Minibinder substitutions against a CBS domain-containing protein

A methionine on a helix of the target is the landmark of this site, lying in a run of hydrophobic side chains with charged residues toward the edges. The target is a CBS domain-containing protein from Thermodesulfobacteriota, possibly a single domain of it, and the binder is a helical minibinder of 84 residues.

Target sequence: MKAKDIMVTDVPSITTKTTVAEAVRIMKSNFGDESFLNAAPGLIVVNERGGLAGILTPLSIITAIMDGAPEGKSDPAFFGSLCDRIKDLPISVIMEHQPISVTQDASVSDVARLFLTHRFQRVPVVDGKKVVGIIYRSRLLFAISQSLQVAP

Starting binder: GPPEEEEDEEELRRLIEELRRLEREIARLAEDGDPAVYERFDEAIRIARRAKRGDPDALEYLAYIMLDVIEVLIDNERFREAAQ

The predicted pose of the binder on its target:
């Protein structure tokens, strides 16, 4: 069983020019408000040729805000200015660059080892530079679970 | 599971509930143009920082709820005008 056998090919993606505000709306519309346990919110970022440029997650956005905000401050001008600067930023400024990916021929055991080592929620699947799919941790666990239920 | 895992799940549940309450308060305060919105937002940031020191999976869930908070603030014209 290989990465291509468990990957999802309808990949939610955005470009390096997408703004943070637009990305927030896309994340909210694609992953819903109510079921965090069944979703692995995150967007694959592609360049103009469909190549993997990065990954953007809710954590990427919140980390950028936390890094820019002093602890214990409630300065209205500072927080308002911070949010205004962030919302119009291209996501390429805050995304995870050069994310770990697998090829579609990678074995499921190698993919599982990668998820365990790095505690990933999702891993892009590439063919050369082009994004061809995404593996969610829940999908990987389900596929492994089914293989263990098969008795001789 | 072990008692330690049960306490971590309960703590995550409490943080989620607290963030959801803050989200609703922030939405109301932002709509009214009430400067207390900034204090509530700082409180939400403190919750996120607490979760960051804990379980990374828990932080992923809280970060998604924090997007609701951020969306309210990004989209609210009164909040943006007050910041200028």
């Amino acid at each position: 069983m290989k990465a291509k056998d468990i990957m999802v090919t309808d990949v939610p993606s955005i470009t390096t020019k997408t703004t943070v505000a637009e990305a927030v709306r896309i994340m909210k519309s694609n992953f819903g408000d109510e079921s965090f346990l069944n979703a692995a919110p995150g967007l694959i970022v592609v360049n103009e040729r469909g190549g993997l440029a990065g990954i953007l997650t809710p954590l990427s956005i919140i980390t950028a805000i936390m890094d820019g905000a002093p602890e214990g401050k409630s300065d209205p001008a500072f927080f308002g200015s911070l949010c205004d600067r962030i919302k119009d930023l291209p996501i390429s400024v805050i995304m995870e660059h050069q994310p770990i990916s697998v090829t579609q021929d990678a074995s499921v055991s190698d993919v599982a080892r990668l998820f365990l080592t790095h505690r990933f929620q999702r891993v892009p699947v590439v063919d050369g530079k082009k994004v061809v799919g995404i593996i969610y941790r829940s999908r990987l666990l389900f596929a492994i679970s089914q293989s263990l239920q098969v008795a001789p | 599971g072990p008692p330690e895992e049960e306490e971590d799940e309960e703590e995550l549940r409490r943080l989620i509930e607290e963030l959801r309450r803050l989200e609703r308060e922030i939405a109301r305060l932002a709509e009214d143009g009430d400067p207390a919105v900034y204090e509530r937002f700082d409180e939400a940031i403190r919750i996120a920082r607490r979760a960051k020191r804990g379980d990374p999976d828990a932080l992923e869930y809280l970060a998604y709820i924090m997007l609701d908070v951020i969306e309210v603030l990004i989209d609210n014209e009164r909040f943006r005008e007050a910041a200028q």

Every structure and outcome here is computed, with each effect coming from a comparison of predicted interfaces rather than from a measurement. Substitutions are always in the binder, and each trial is built on and compared with the best design so far, called the reference.

Trial 1. Against the target, the R20F+R49Q form is predicted to perform worse than the starting reference. Binder Arg49 hydrogen-bonds to the backbone of target Met66 and Ala69 and lies against Met66 and Glu71, while the shorter glutamine keeps only the Met66 packing. Binder position 20 also loses target Phe36, so either loss could be responsible.

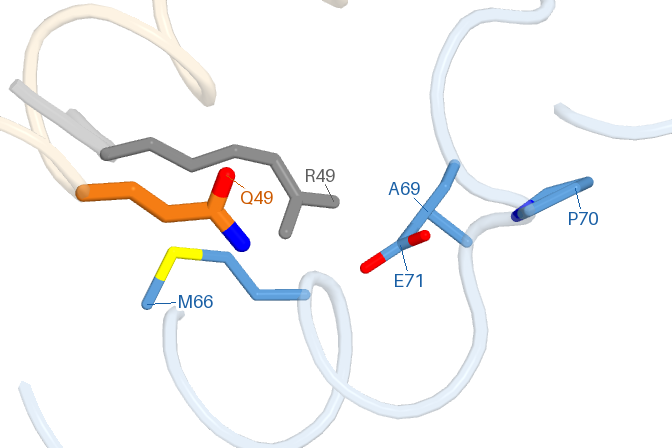
R49Q near target Met66, Ala69 and Glu71, with the old side chain gray, the new one orange and target residues blue. Throughout, dashed lines are the polar contacts of just the one model drawn; the description keeps to bonds found in a majority of the models.

Trial 2. The modelled interface after F41Y+F79A is plausibly less stable. Binder Tyr41 still rests on target Phe79, and binder position 79 has no steady contact either way. The cost may be indirect: binder Arg49 loses its bond to target Ala69, and like charges approach, binder Arg78 near target Arg25 and binder Glu81 near target Asp84.

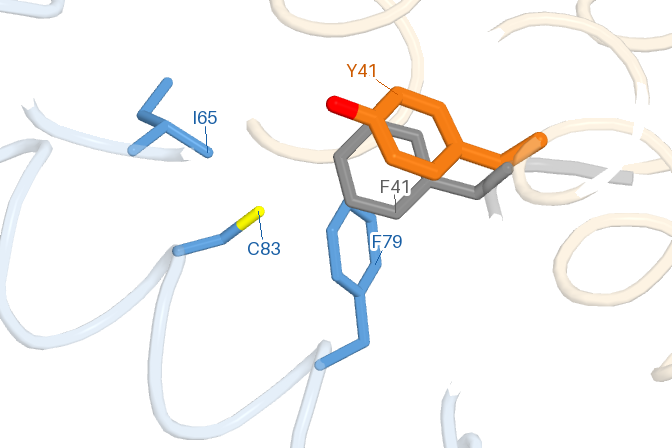
F41Y beside target Ile65, Phe79 and Cys83.

Trial 3. Y61W+I70M, placed in the reference, shifts predicted binding unfavorably. Binder Trp61 keeps target Phe36 but trades Leu37 for Asp33, and binder Met70 adds target Ile61 to its Ile65 contact. Meanwhile binder Leu59 and Tyr64 lose target Leu59 and Phe36, respectively, which suggests that the new side chains disturb the seating of helix 3.

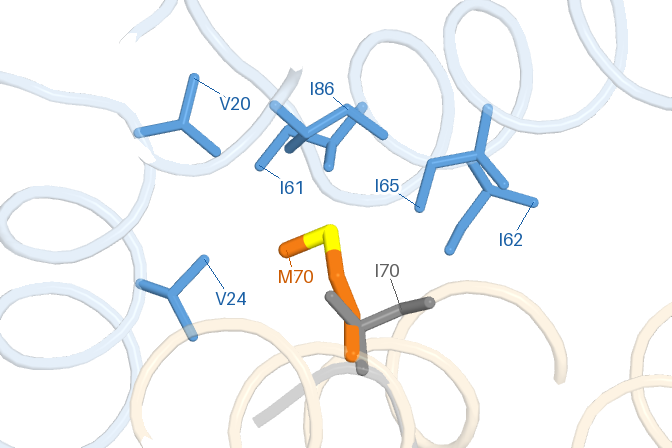
I70M among target Val24, Ile61, Ile62 and Ile65.

Trial 4. The R49Y+I70S form is predicted to perform far worse than the reference. No reliable pose emerges, so only the old contacts can guide us. Tyrosine cannot reproduce arginine's several hydrogen-bond donors at the backbone of target Met66 and Ala69, and serine offers a small polar group to the hydrophobic target Ile65. Either could be damaging.

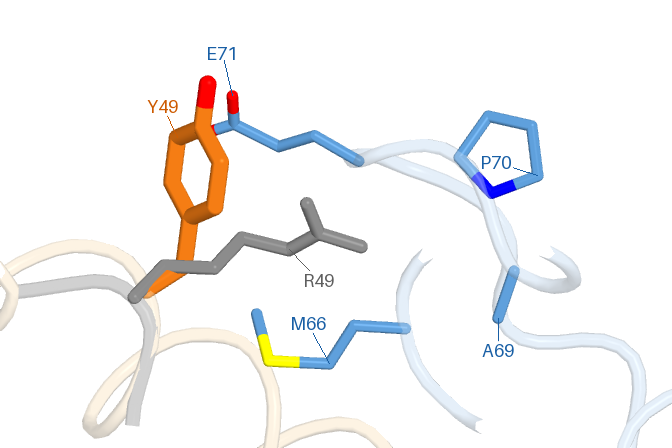
R49Y near target Met66, Ala69 and Glu71.

Trial 5. After A63I+Y64H+R80E+A83F, the computed interface is plausibly far less stable. The model cannot place this binder with confidence. In the reference, binder Ala63 fits against target Pro58, Leu59 and Ile62, where isoleucine may be too bulky, and binder Tyr64 spans target Phe31, Gly32, Phe36, Pro41 and Pro58. R80E should remove a repulsion from target Lys87, but the four effects cannot be separated.

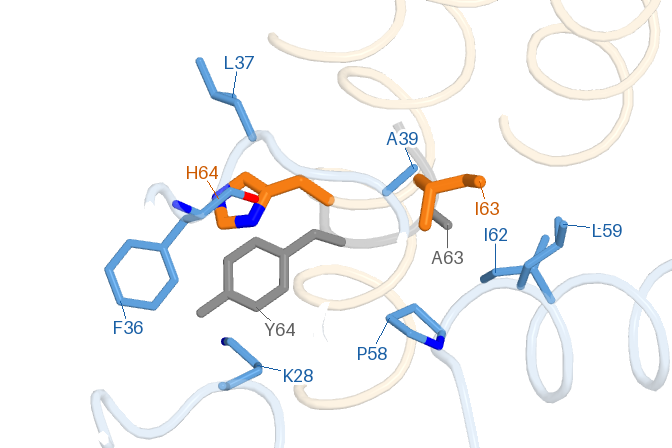
Y64H and A63I near target Phe36, Pro58, Leu59 and Ile62.

Trial 6. A63P moves predicted binding in the unfavorable direction. Binder position 63 leaves target Pro58, Leu59 and Ile62 for Pro41. Binder Leu67 and Ile70 gain some packing, but binder Tyr61 loses target Phe36 and binder Tyr64 loses its backbone bond to target Gly32. Proline lacks the amide hydrogen that a helix needs, so it probably distorts helix 3.

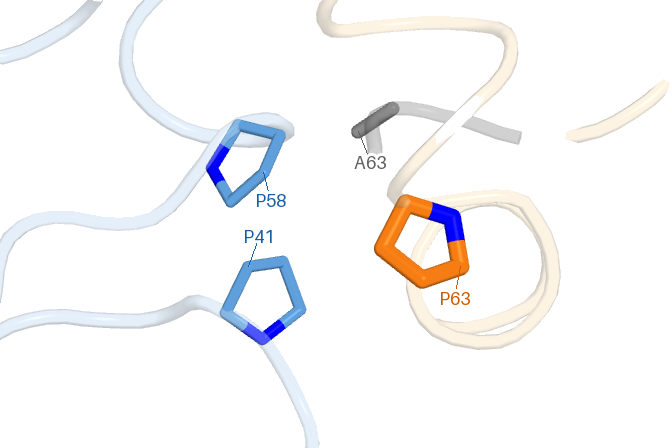
A63P with target Pro41 and Pro58, the old binder laid onto the new pose.

Trial 7. The E60M+E71W form does worse than the reference in the prediction. Its pose is too uncertain to read. Binder Glu60 had a salt bridge with target Arg122 and packed against Gln121, while binder Glu71 lay on target Val24 and Lys28. Both substitutions remove an acid beside a basic residue, a likely cost.

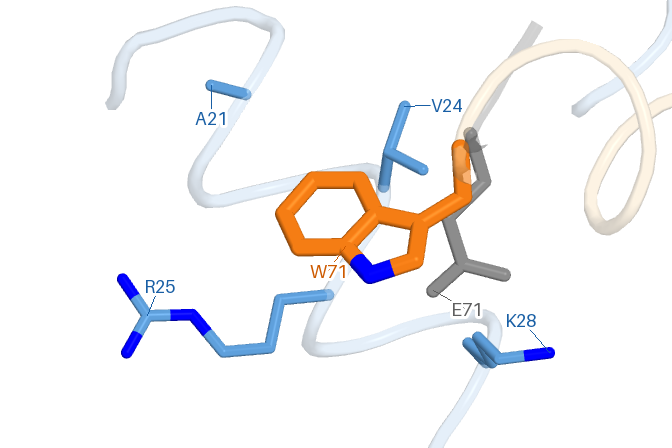
E71W near target Val24, Arg25 and Lys28.

Trial 8. With P56R+E60Y, the modelled interface is plausibly less stable. Again there is no dependable pose. Binder Pro56 only grazes target Arg119, so an arginine there could bring two positive charges together, and tyrosine at binder position 60 cannot keep the salt bridge to target Arg122.

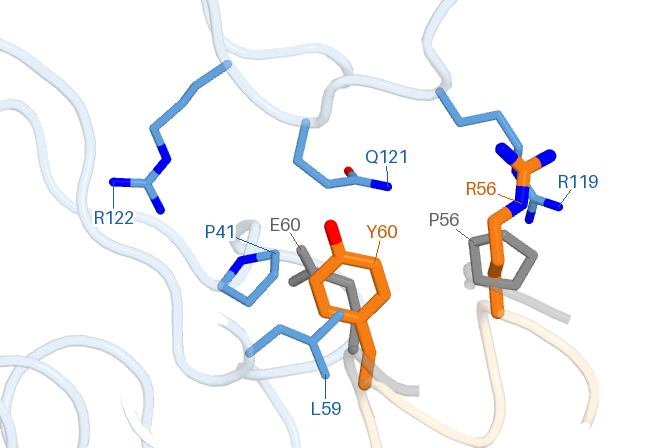
E60Y and P56R near target Arg119, Gln121 and Arg122.

Trial 9. E60M+F79H, added to the reference, is expected to weaken binding. This complex is also poorly defined. Binder Phe79 had no steady target contact, which points toward the loss of binder Glu60, as in trials 7 and 8. That substitution is never made alone, however, and F79H could affect the binder's own fold.

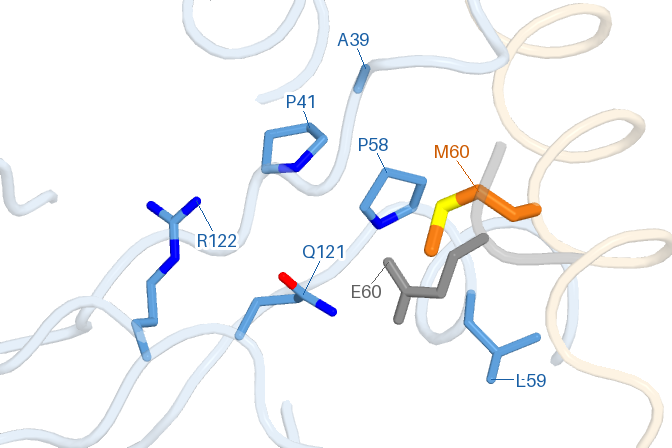
E60M near target Gln121 and Arg122.

Trial 10. The I70G form is predicted to perform far worse than the reference. This substitution alone leaves the model without a convincing pose. Glycine removes the side chain that covers target Ile65 and also favors helices poorly. Together with the serine and methionine variants, it suggests that binder position 70 needs a well-fitting hydrophobic side chain.

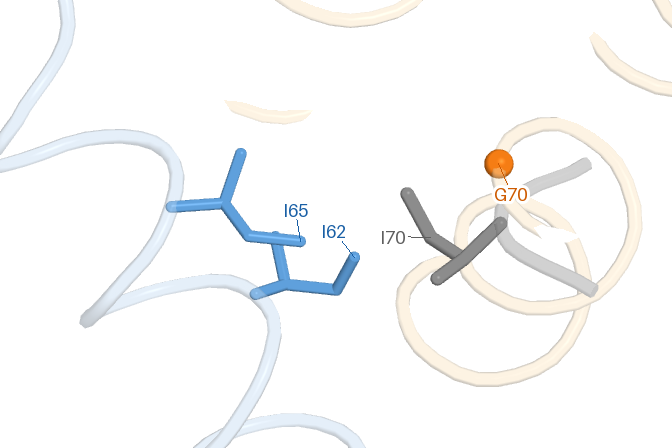
I70G beside target Ile62 and Ile65.

Trial 11. The computed interface after D42G+R46E is plausibly more stable. Binder Asp42 pressed on target Phe79, which glycine only brushes, and binder Glu46 comes just within reach of target Glu71 and Gly72. Binder Phe41 and Ile45 both gain target Ile65, although binder Tyr61 and Tyr64 give up their Phe36 packing and Gly32 bond on the target. Taking a charge off an aromatic ring may let helix 2 settle better, but neither substitution is isolated. The pair becomes part of the reference.

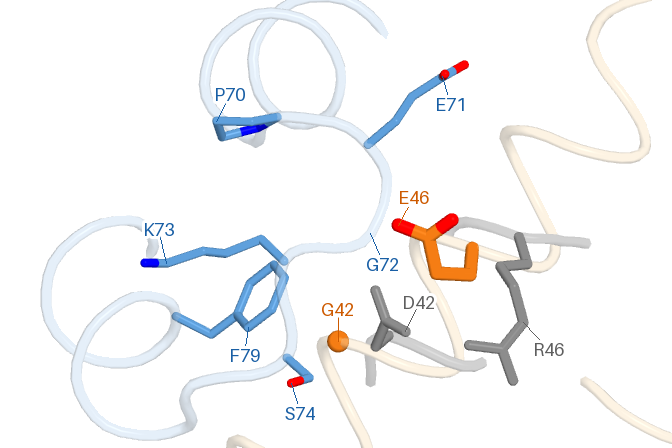
D42G and R46E near target Glu71, Gly72 and Phe79.

Trial 12. A48V, placed in the reference, shifts predicted binding favorably. Alanine touches only target Met66, while valine reaches Ile62 too, probably filling spare room on this hydrophobic surface. Binder Glu46 and Tyr64 also pick up backbone hydrogen bonds to target Gly72 and Gly32, respectively, and binder Ile74 moves from target Lys87 to Ile86. Val48 is carried forward.

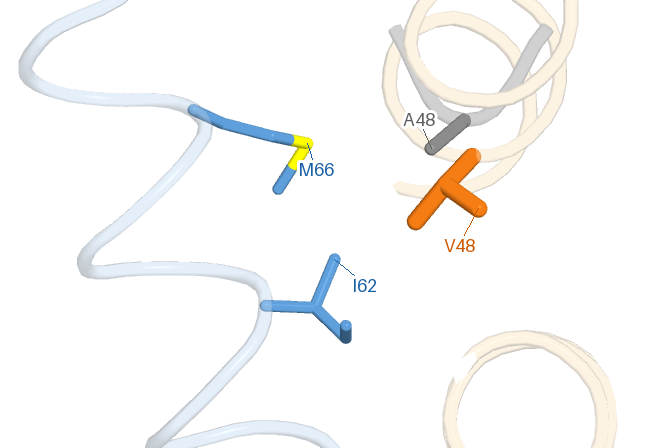
A48V against target Ile62 and Met66.

Trial 13. The E7R+A27L+P56Q+I74F form is predicted to outperform the reference. Binder Ile74 touched target Ala21 and Ile86, whereas phenylalanine spans Val20, Ala21, Cys83 and Lys87, and its backbone hydrogen-bonds to Lys87. Binder positions 7 and 27 make no steady contact, and Gln56 gives up packing on target Arg119. The ring is the likeliest contributor, though it is not tested alone. All four are kept.

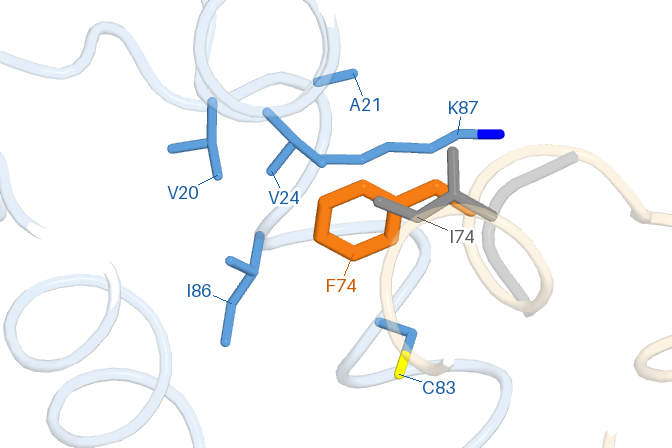
I74F among target Val20, Ala21, Cys83 and Lys87.

Trial 14. After I45V+F74A, the modelled interface is plausibly far less stable. Binder Ala74 holds none of the phenylalanine's contacts, and binder Val45 keeps target Met66 but loses Ile65. Both substitutions strip hydrophobic bulk, which probably leaves gaps in the interface.

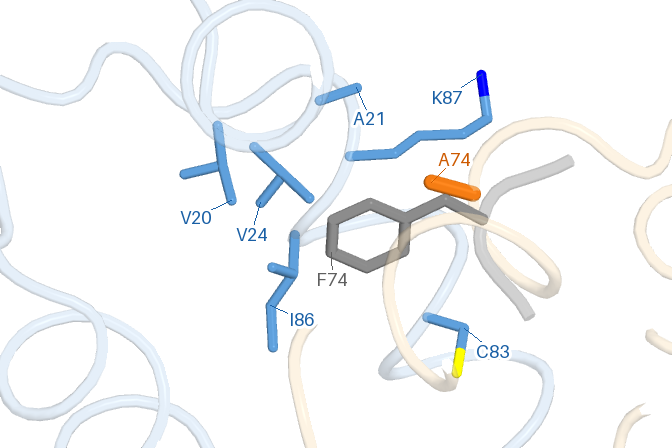
F74A among target Val20, Ala21, Cys83 and Lys87.

Trial 15. Y61F+I70P is expected to weaken binding greatly. Binder Phe61 retains target Phe36, but binder Pro70 hardly reaches target Ile62 and Ile65, which isoleucine covered. Binder Arg49, Glu60 and Tyr64 lose packing too. Proline is the more likely cause, since it both shrinks the side chain and interrupts helix 3.

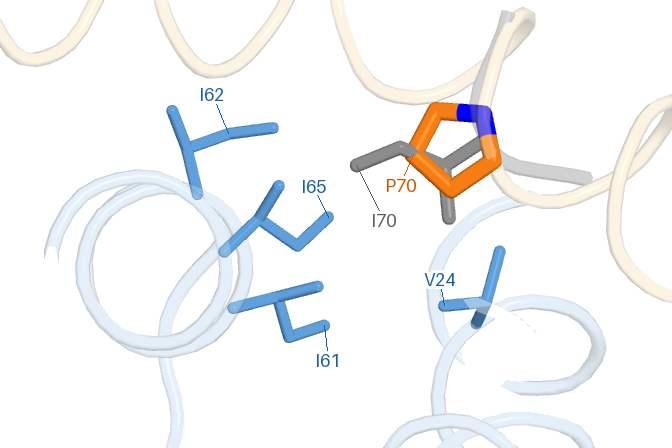
I70P near target Ile62 and Ile65.

Trial 16. The Y38F+G42Y form falls behind the reference in the prediction. Binder Phe38 keeps target Pro76 and Phe79 but loses Gly80. Binder Tyr42 adds packing on target Lys73, Ser74 and Phe79, and binder Asn76 bonds to target Asp84. Yet binder Ile45 loses target Ile65 and binder Glu46 loses its bond to target Gly72, so the added bulk may be propping helix 2 away.

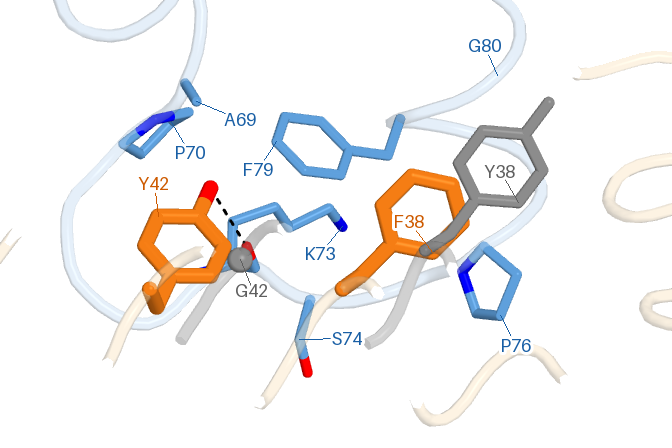
Y38F and G42Y near target Lys73, Ser74, Pro76 and Phe79.

Trial 17. The computed interface after V37A+Y64N is plausibly more stable. Binder position 37 has no steady contact, and binder Asn64 keeps target Pro41 while giving up Pro58 and the Gly32 bond. On helix 2, binder Tyr38, Glu39 and Ile45 gain target Cys83, Pro76 and Ile62, respectively, while binder Glu60, Ile70 and Leu73 lose some packing. These mixed changes do not clearly explain the gain. Both substitutions join the reference.

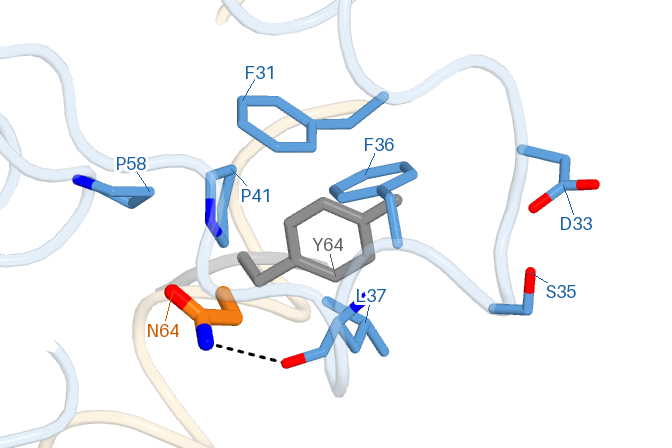
Y64N near target Phe36, Pro41 and Pro58.

Trial 18. R20F+K52R leaves predicted binding about where it was. Binder Arg52 packs against target Met66 and forms a salt bridge with Asp67, both of which lysine scarcely reached. Binder position 20 has no steady contact with either side chain. An exposed salt bridge may gain little over hydration, and the reference stays as it is.

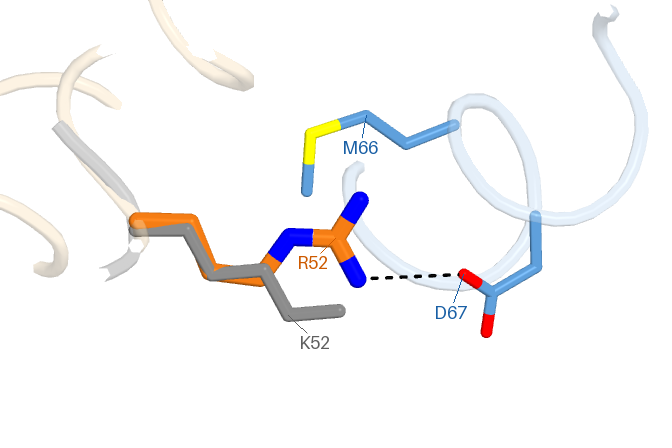
K52R beside target Met66 and Asp67.

The best design overall is the one from trial 17, carrying E7R+A27L+V37A+D42G+R46E+A48V+P56Q+Y64N+I74F. It is predicted to bind far better than the start, with a confidently modelled interface.

Final binder: GPPEEERDEEELRRLIEELRRLEREILRLAEDGDPAAYERFGEAIEIVRRAKRGDQDALEYLANIMLDVIEVLFDNERFREAAQ

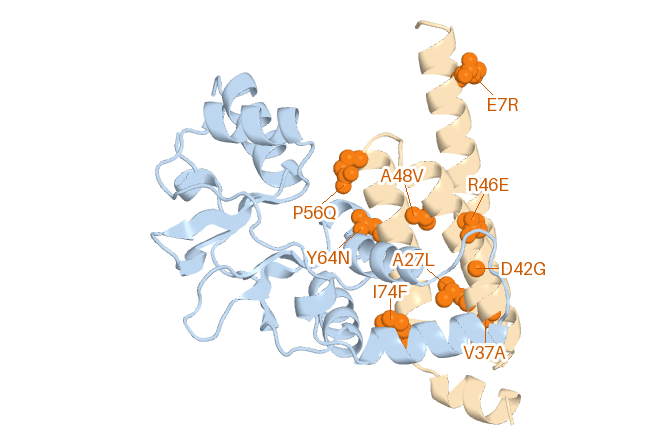
The final complex, with the target pale blue, the binder pale orange and the side chains that differ from the start as orange spheres.

What the predictions favor for this target is close hydrophobic packing from two binder helices. On helix 2, Ile45 and Val48 cover target Ile62 and Met66, while the aromatic Tyr38 and Phe41 meet target Phe79 and Cys83. On helix 3, the favored residues are a small Ala63 against target Pro58 and Leu59, a branched Ile70 against target Ile61 and Ile62, and a large Phe74 between target Val20, Ala21, Cys83 and Lys87. The evidence is most direct at binder positions 48, 63 and 70, each of which is changed alone.

Around that core, the predictions favor keeping binder Arg49 on the backbone of target Met66 and Ala69, with acids facing the basic edges. In the final model, binder Asp57 pairs with target Arg119 and Arg137, and binder Asp68 and Glu71 pair with target Lys28. Binder Glu60 also seems worth keeping, although it has no steady contact in that model. Binder position 42 does well as glycine, and position 64 does not need to be aromatic.

The things to avoid are proline in the contacting stretch of helix 3, smaller side chains at binder positions 45, 70 and 74, and added bulk that gains contacts at the edge while loosening the core.